Substitutions in a helical minibinder against a GreA/GreB C-terminal domain protein

The site posed a mixed chemical problem. Aliphatic side chains on short helices offered a nonpolar surface, while the loop between them presented a proline, charged and polar side chains, and exposed backbone groups. A binder had to cover the former without stranding the hydrogen-bonding groups of the latter. The target was a transcription elongation factor GreA/GreB C-terminal domain-containing protein from Cytophagales, possibly represented here by a single domain. All structures and effects came from computation, and none was measured experimentally.

Target sequence: MTNRIISLLDYQRLKLRIGQIKPDSQVSSSQLITLVRGVNSATLLDPTNIPANVVTMHTRVKLSYPDSQKTVSLQIVYPEEADSTQSKVSVLAPIATALLGRKVNDLVCLLTPYGTVRVKIDYILYQPEAAGDFSL

The starting design had 83 residues: NDEEELEDIKFLIALLASQLRQYQRYRRRIRSGGATPESIAKLRRIRRSLRRRAREIAAMMRRLFGDSEVADAFLRAVERALQ

The predicted pose of the binder on its target:
Amino acid sequence: MTNRIISLLDYQRLKLRIGQIKPDSQVSSSQLITLVRGVNSATLLDPTNIPANVVTMHTRVKLSYPDSQKTVSLQIVYPEEADSTQSKVSVLAPIATALLGRKVNDLVCLLTPYGTVRVKIDYILYQPEAAGDFSL
Amino acid sequence: NDEEELEDIKFLIALLASQLRQYQRYRRRIRSGGATPESIAKLRRIRRSLRRRAREIAAMMRRLFGDSEVADAFLRAVERALQ
Repeated sequence: MTNRIISLLDYQRLKLRIGQIKPDSQVSSSQLITLVRGVNSATLLDPTNIPANVVTMHTRVKLSYPDSQKTVSLQIVYPEEADSTQSKVSVLAPIATALLGRKVNDLVCLLTPYGTVRVKIDYILYQPEAAGDFSL
Repeated sequence: NDEEELEDIKFLIALLASQLRQYQRYRRRIRSGGATPESIAKLRRIRRSLRRRAREIAAMMRRLFGDSEVADAFLRAVERALQ
């Protein structure tokens, strides 16, 4: 079972932002469907009840790629906050969609033109819920 | 499965309708307030993006329903909304 955990606050914000996607957005319909299905099937918890090991919106997470032995960090953000110079990745991007609501130690698969890439969630550097930061 | 694919189509149609309303509001502002090269270019980008999304939805309709009548009617309606 690949059930995700999403806070009620993030759920409400995601539904609103998805409904407000700008007309000139380049995000594919298949990517939008992937995000929507993930959000709609998630277990919803009050932000104060989110486990500290869950990847939420605005979480900064350290990832490893077992097949290439590379590591990266990124922060999952809403589309208007994306900034590659700060490793802020839109939730509409495939990697961020795949990570949202997953837990530390989860192994996540991404499909690329060259096959499936495995990504492991190593640890969380910052989670708003654990920090008591509910105003973002 | 067919039930999930139908729900996906319904979601995408609702999204496209919202984006079409945003486009129509933007187009009205430009027509009433004077067009610039920049606003015209943006209008063209938006129309291209909305046509692409409509074609994606139409492809899903053809796959689910097995013929092109519904998809073609949908595309004609979207094109009228973009005028």

Its first helix lay against target Ile18, Ile33, Val36 and Arg37, and both its first and second helices met the target loop spanning Ile21 to Ser28. Each candidate was made from, and compared with, the best design so far, termed the incumbent.

(1) L50M and E56Q together greatly reduced predicted binding. In the binder's second helix, Leu50 had rested on target Pro23, and Glu56 had hydrogen-bonded to the side chain and backbone of target Ser29. The candidate could not be placed reliably on the target, so its new contacts and the share of each substitution remained unknown.

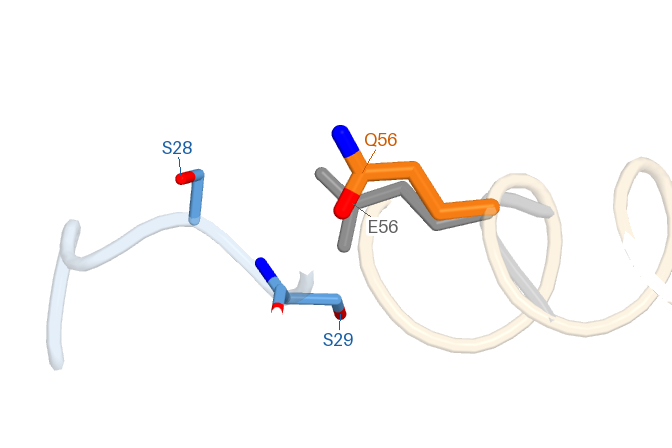
E56Q, overlaid on the earlier design's pose, is shown near target Ser28 and Ser29, with the old side chain gray, the new one orange and target residues blue. The close-ups each come from a single predicted structure, whose polar contacts are dashed; the description keeps to bonds found in a majority of the models.

(2) With Q19I, in the first helix, predicted binding was essentially unchanged. Isoleucine kept the contact with target Pro23 but could not reproduce the glutamine's hydrogen bonds to the backbone of target Ile21 and Lys22. Binder Leu50 also left Pro23, while binder Arg53 gained a backbone hydrogen bond at target Ser25, perhaps in compensation. The starting design remained the incumbent.

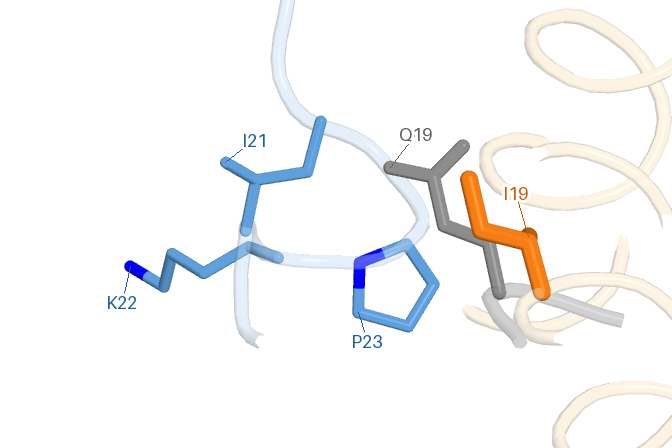
Q19I is shown with target Ile21, Lys22 and Pro23.

(3) Pairing L15F with S49A improved predicted binding. Binder Leu15 had only grazed target Ile18, Ile21 and Leu32, whereas the larger phenylalanine packed against them. Ala49 gave up the serine's hydrogen bonds to the backbone of target Pro23 and Ser25. Binder Gln19, Arg52 and Glu56 also lost backbone hydrogen bonds, and binder Gln22 gained one to target Ile21. Better nonpolar filling plausibly outweighed these losses, although the substitutions were not separated. Both entered the incumbent.

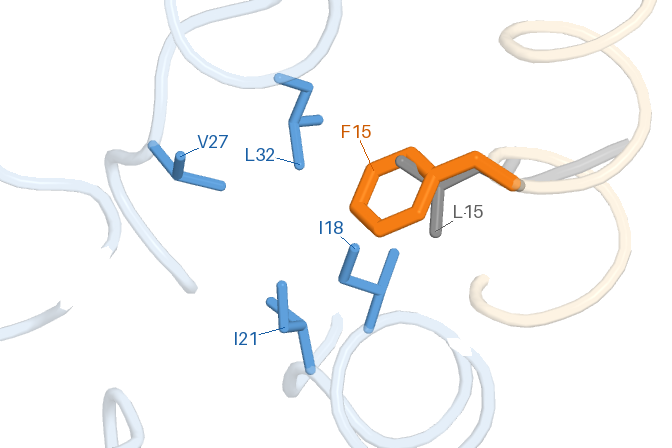
L15F is shown among target Ile18, Ile21, Val27 and Leu32.

(4) D8E combined with the reversion F15L reduced predicted binding sharply. Binder Glu8 preserved the aspartate's packing on target Ile33 and its salt bridge to target Arg37. Leu15, however, again made only glancing contacts, and binder Phe11 lost touch with target Leu32. This pattern supported a role for the ring at position 15, though a cost from the longer acid could not be excluded.

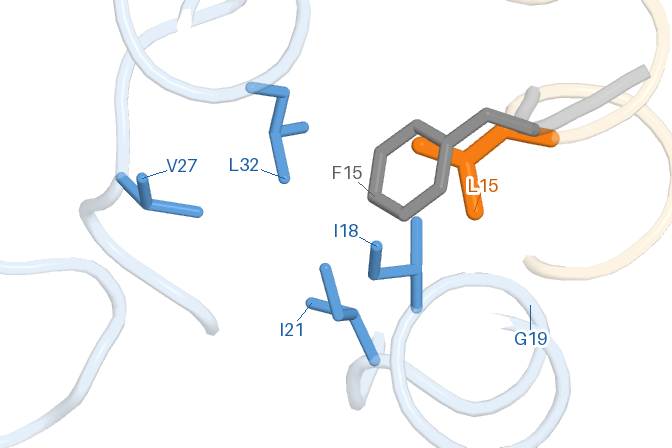
F15L is shown among target Ile18, Gly19, Ile21, Val27 and Leu32.

(5) Predicted binding was reduced by F11Y. In the first helix, phenylalanine had packed on target Ile18, Leu32 and Val36; tyrosine kept Val36 but exchanged the others for Ile33. Binder Phe15 also lost target Ile18. The added hydroxyl probably suited this nonpolar patch poorly and displaced the ring, a cost that new contacts from the second helix did not offset.

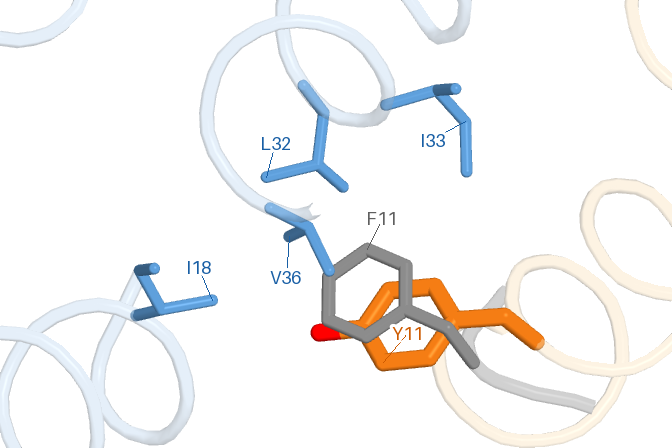
F11Y is shown with target Ile18, Leu32, Ile33 and Val36.

(6) The candidate carrying E4D and L12R showed a large reduction in predicted binding and had no dependable modelled pose. Binder Glu4 had been at the fringe of target Arg37, whereas binder Leu12 had packed on target Ser29 and Ile33. Forcing a long, charged side chain into that contact seemed the likelier cause, but this was not isolated.

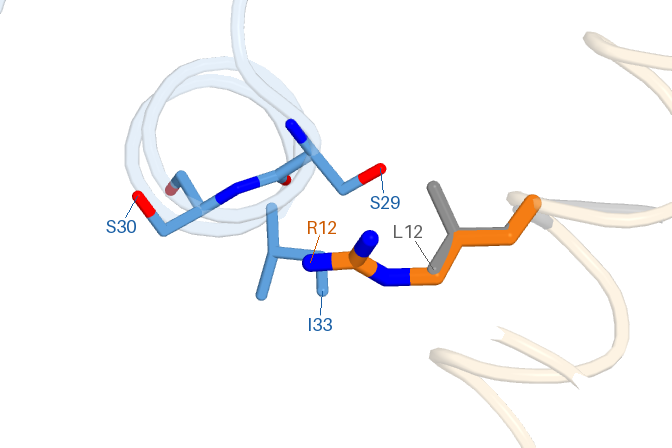
L12R, overlaid on the earlier design's pose, is shown near target Ser29, Ser30 and Ile33.

(7) L12G with L50Y also greatly reduced predicted binding, leaving the arrangement of the complex uncertain. Glycine removed the side chain that had covered target Ser29 and Ile33, and it tends to destabilize helices. Tyrosine introduced a bulky ring where binder Leu50 had met target Pro23. Either change could have been responsible.

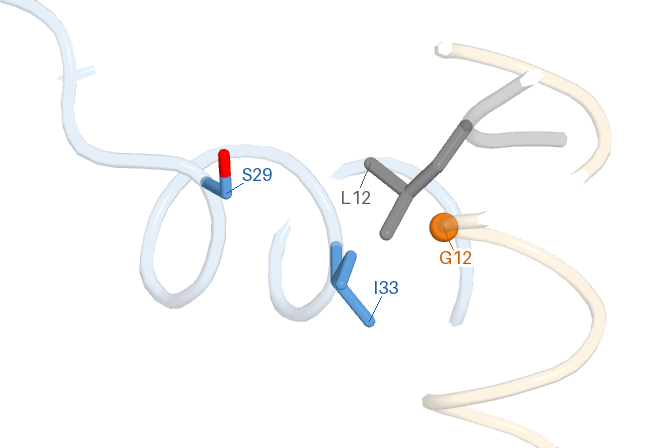
L12G is shown with target Ser29 and Ile33.

(8) On its own, D8N reduced predicted binding. Binder Asn8, similar in size to aspartate, still packed on target Ile33, but the salt bridge to target Arg37 became a neutral hydrogen bond. With no other contact changing, the result suggested that the negative charge itself was useful.

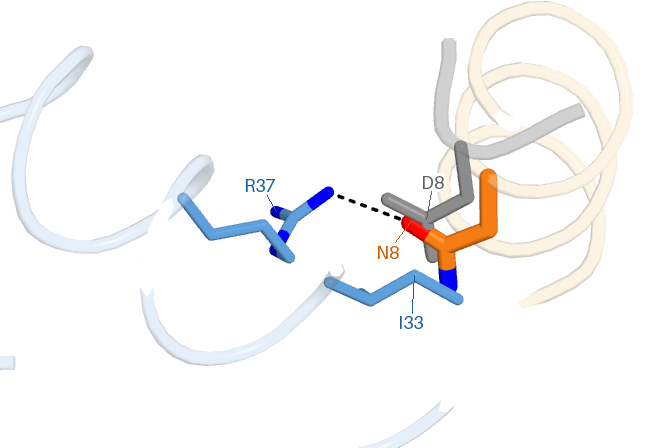
D8N is shown with target Ile33 and Arg37.

(9) Predicted binding was strongly reduced when D8E accompanied R53K. Both substitutions conserved charge, yet no credible pose emerged. Binder Arg53 had hydrogen-bonded to target Ser29 and the backbone of target Val27, an arrangement that the shorter lysine might not have spanned. Because D8E had also been present in candidate 4, it remained a possible cause too.

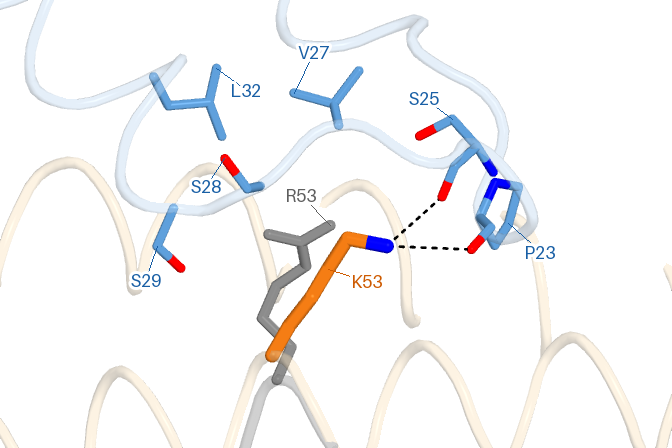
R53K is shown with target Pro23, Ser25, Val27, Ser28, Ser29 and Leu32.

(10) I46Q, in the second helix, improved predicted binding. Glutamine packed on target Pro23 and Asp24, as isoleucine had. The gains lay elsewhere: binder Gln22 added a hydrogen bond to the backbone of target Gly19, and binder Ala49 settled against Asp24. An unbranched, polar side chain may have allowed a closer fit beside this charged loop. The substitution was carried forward into the new incumbent.

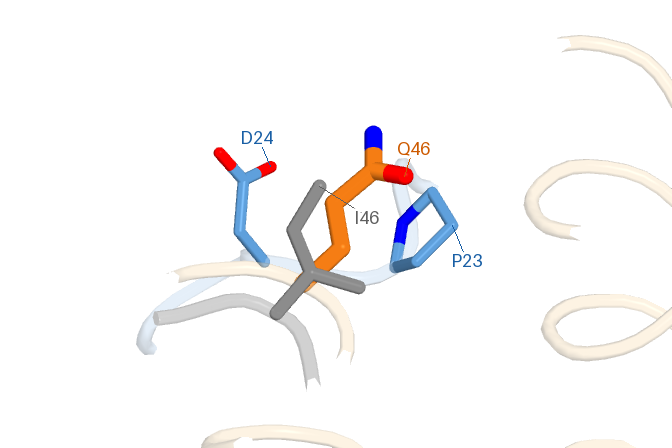
I46Q is shown with target Pro23 and Asp24.

(11) Y23G produced a large reduction in predicted binding. Binder Tyr23, in the first helix, had packed on target Pro23, which glycine hardly reached. Aromatic rings pack well against proline, so the loss of that surface, perhaps with a less stable helix, was a reasonable explanation. A new contact between binder Phe11 and target Ile33 did not compensate.

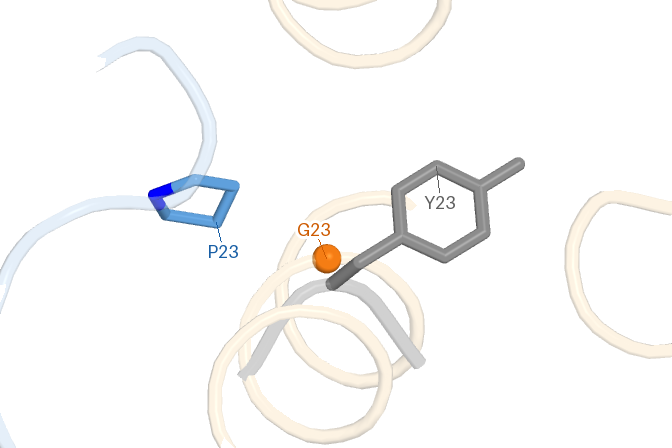
Y23G is shown with target Pro23.

(12) F11R together with Q22P reduced predicted binding severely, and the binder's position could no longer be assigned. Arginine brought charge to the site where phenylalanine had met target Ile18, Leu32 and Val36. Proline, which disrupts helices, replaced a glutamine that had hydrogen-bonded to the backbone of target Gly19 and Ile21. Each was a plausible source of the loss.

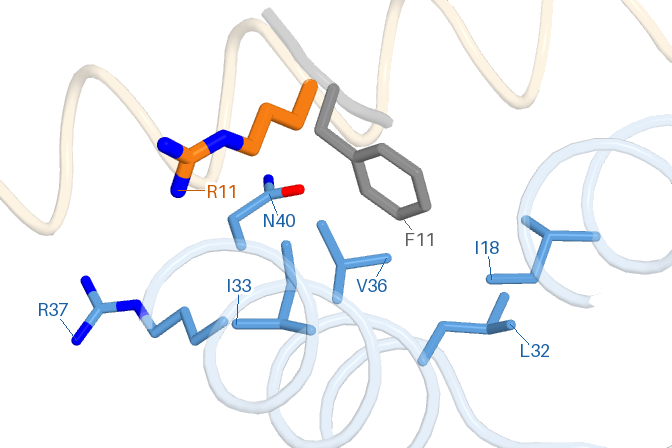
F11R is shown with target Ile18, Leu32, Ile33, Val36, Arg37 and Asn40.

(13) After E69A, predicted binding was about the same. The position lay in the binder's third helix, and neither glutamate nor alanine made a persistent contact with the target. The incumbent was retained.

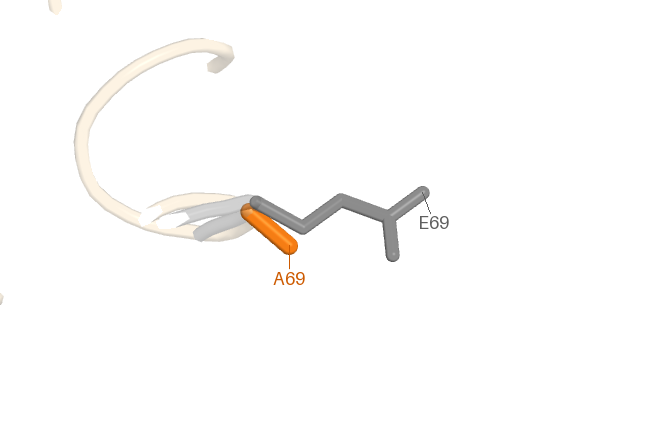
E69A is shown, with no target residue near enough to draw.

(14) R47K left predicted binding effectively unchanged and was not adopted. Although it sat next to binder Gln46 in the second helix, this position did not engage the target steadily with either basic side chain.

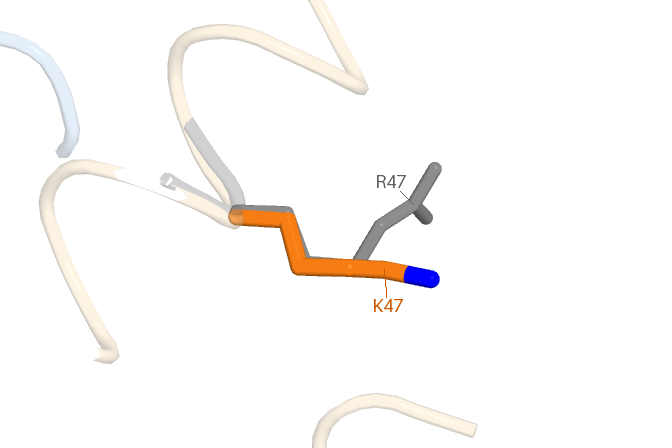
R47K is shown, with no target residue in drawing range.

(15) Predicted binding was similarly unaffected by R45H. Binder Arg45 had formed a salt bridge with target Asp24, whereas histidine simply packed against that residue. Either the ion pair contributed little, as is common for solvent-exposed pairs, or the packing replaced it. Arginine stayed in the incumbent.

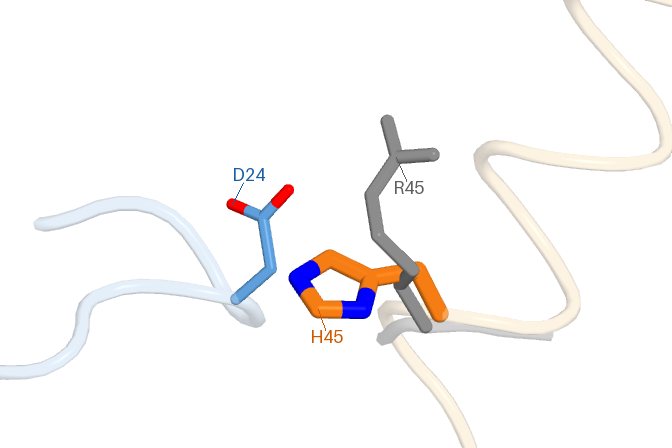
R45H is shown with target Asp24.

(16) Y23M with E56N greatly reduced predicted binding. Binder Met23 still packed on target Pro23, though without an aromatic face. The shorter Asn56 lost the glutamate's hydrogen bond to target Ser29, and binder Arg53 also released Ser29 while gaining the backbone of target Ser25. Binder Phe11 lost target Leu32. The unsatisfied serine and the missing ring may both have mattered.

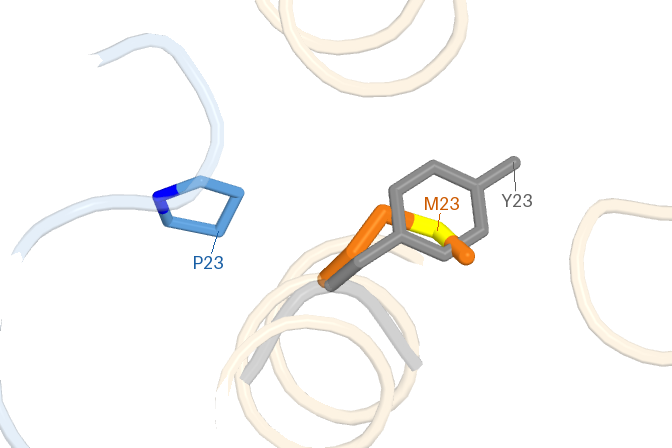
Y23M is shown with target Pro23.

(17) For D8W combined with L50F, the reduction in predicted binding was again large, and no trustworthy pose was obtained. Tryptophan removed the charge that had paired with target Arg37, and phenylalanine added bulk beside target Pro23. Candidate 8 had already indicated a cost for neutralizing binder position 8, so L50F could not be judged separately.

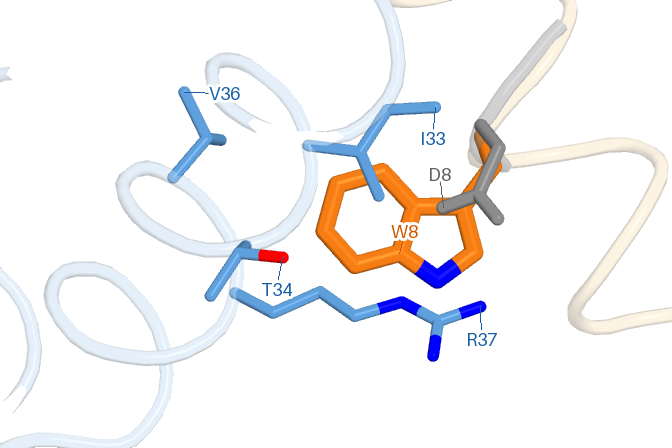
D8W, overlaid on the earlier design's pose, is shown near target Ile33, Thr34, Val36 and Arg37.

(18) I57V made no appreciable difference to predicted binding. Neither side chain at this second-helix position held a contact with the target, and removal of a methyl group appeared to be tolerated. The incumbent stood.

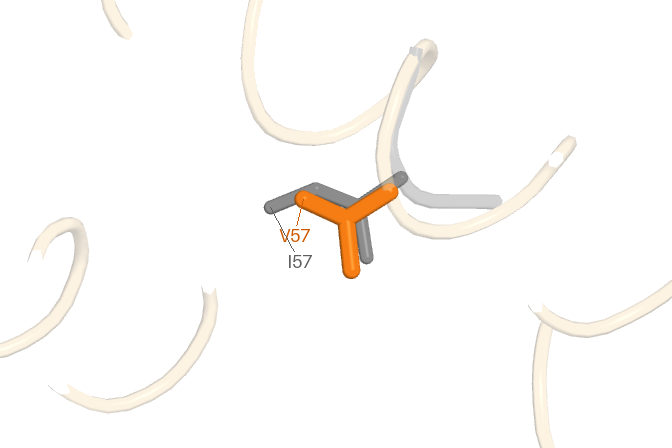
I57V is shown, with no target residue close enough to appear.

(19) E4R and M60D jointly reduced predicted binding. Binder Arg4 pressed against target Arg37, putting like charges together where glutamate had barely made contact. Binder Asp60 lost the methionine's marginal contact with target Ile33, and binder Phe11 shifted from target Ile18 and Leu32 toward Ile33. Repulsion was a likely contributor, although M60D was not tested alone.

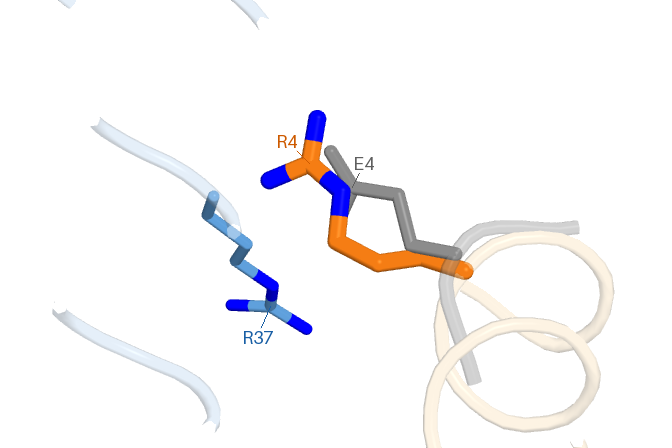
E4R is shown with target Arg37.

The best design overall was candidate 10, which carried L15F, I46Q and S49A. Its predicted binding was greatly improved over the starting design, and its interface was modelled with confidence.

Final sequence: NDEEELEDIKFLIAFLASQLRQYQRYRRRIRSGGATPESIAKLRRQRRALRRRAREIAAMMRRLFGDSEVADAFLRAVERALQ

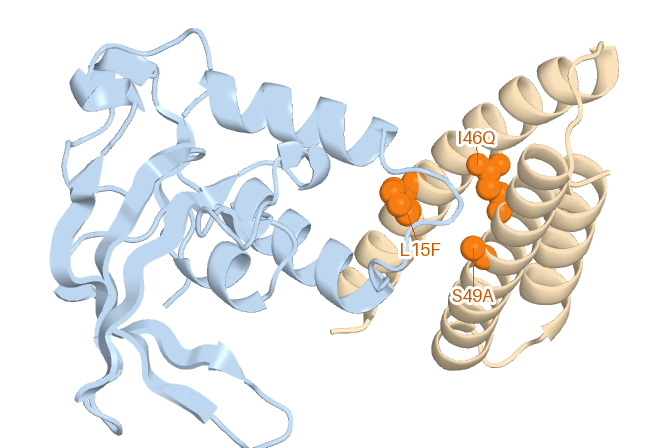
The final complex is shown with the target pale blue, the binder pale orange and the side chains that differ from the start as orange spheres.

At the target's nonpolar patch of Ile18, Ile21, Leu32 and Val36, the predictions favored phenylalanine at binder positions 11 and 15, with even an added hydroxyl disfavored at 11. Target Arg37 called for a negative charge, supplied by binder Asp8. Around target Pro23 and Asp24, they favored tyrosine at binder position 23 and glutamine at 46, alongside Ala49.

Other preferences rested only on paired substitutions. These supported keeping binder Leu12 against target Ile33, Leu50 against target Pro23, Gln22 on the target backbone, and the long polar side chains of Arg53 and Glu56 at target Ser29. Binder positions 19, 45, 47, 57 and 69 tolerated the replacements tried. On this evidence, the predictions favored avoiding charge at the binder's nonpolar contacts, positive charge beside target Arg37, and glycine or proline along the contact face of the first helix.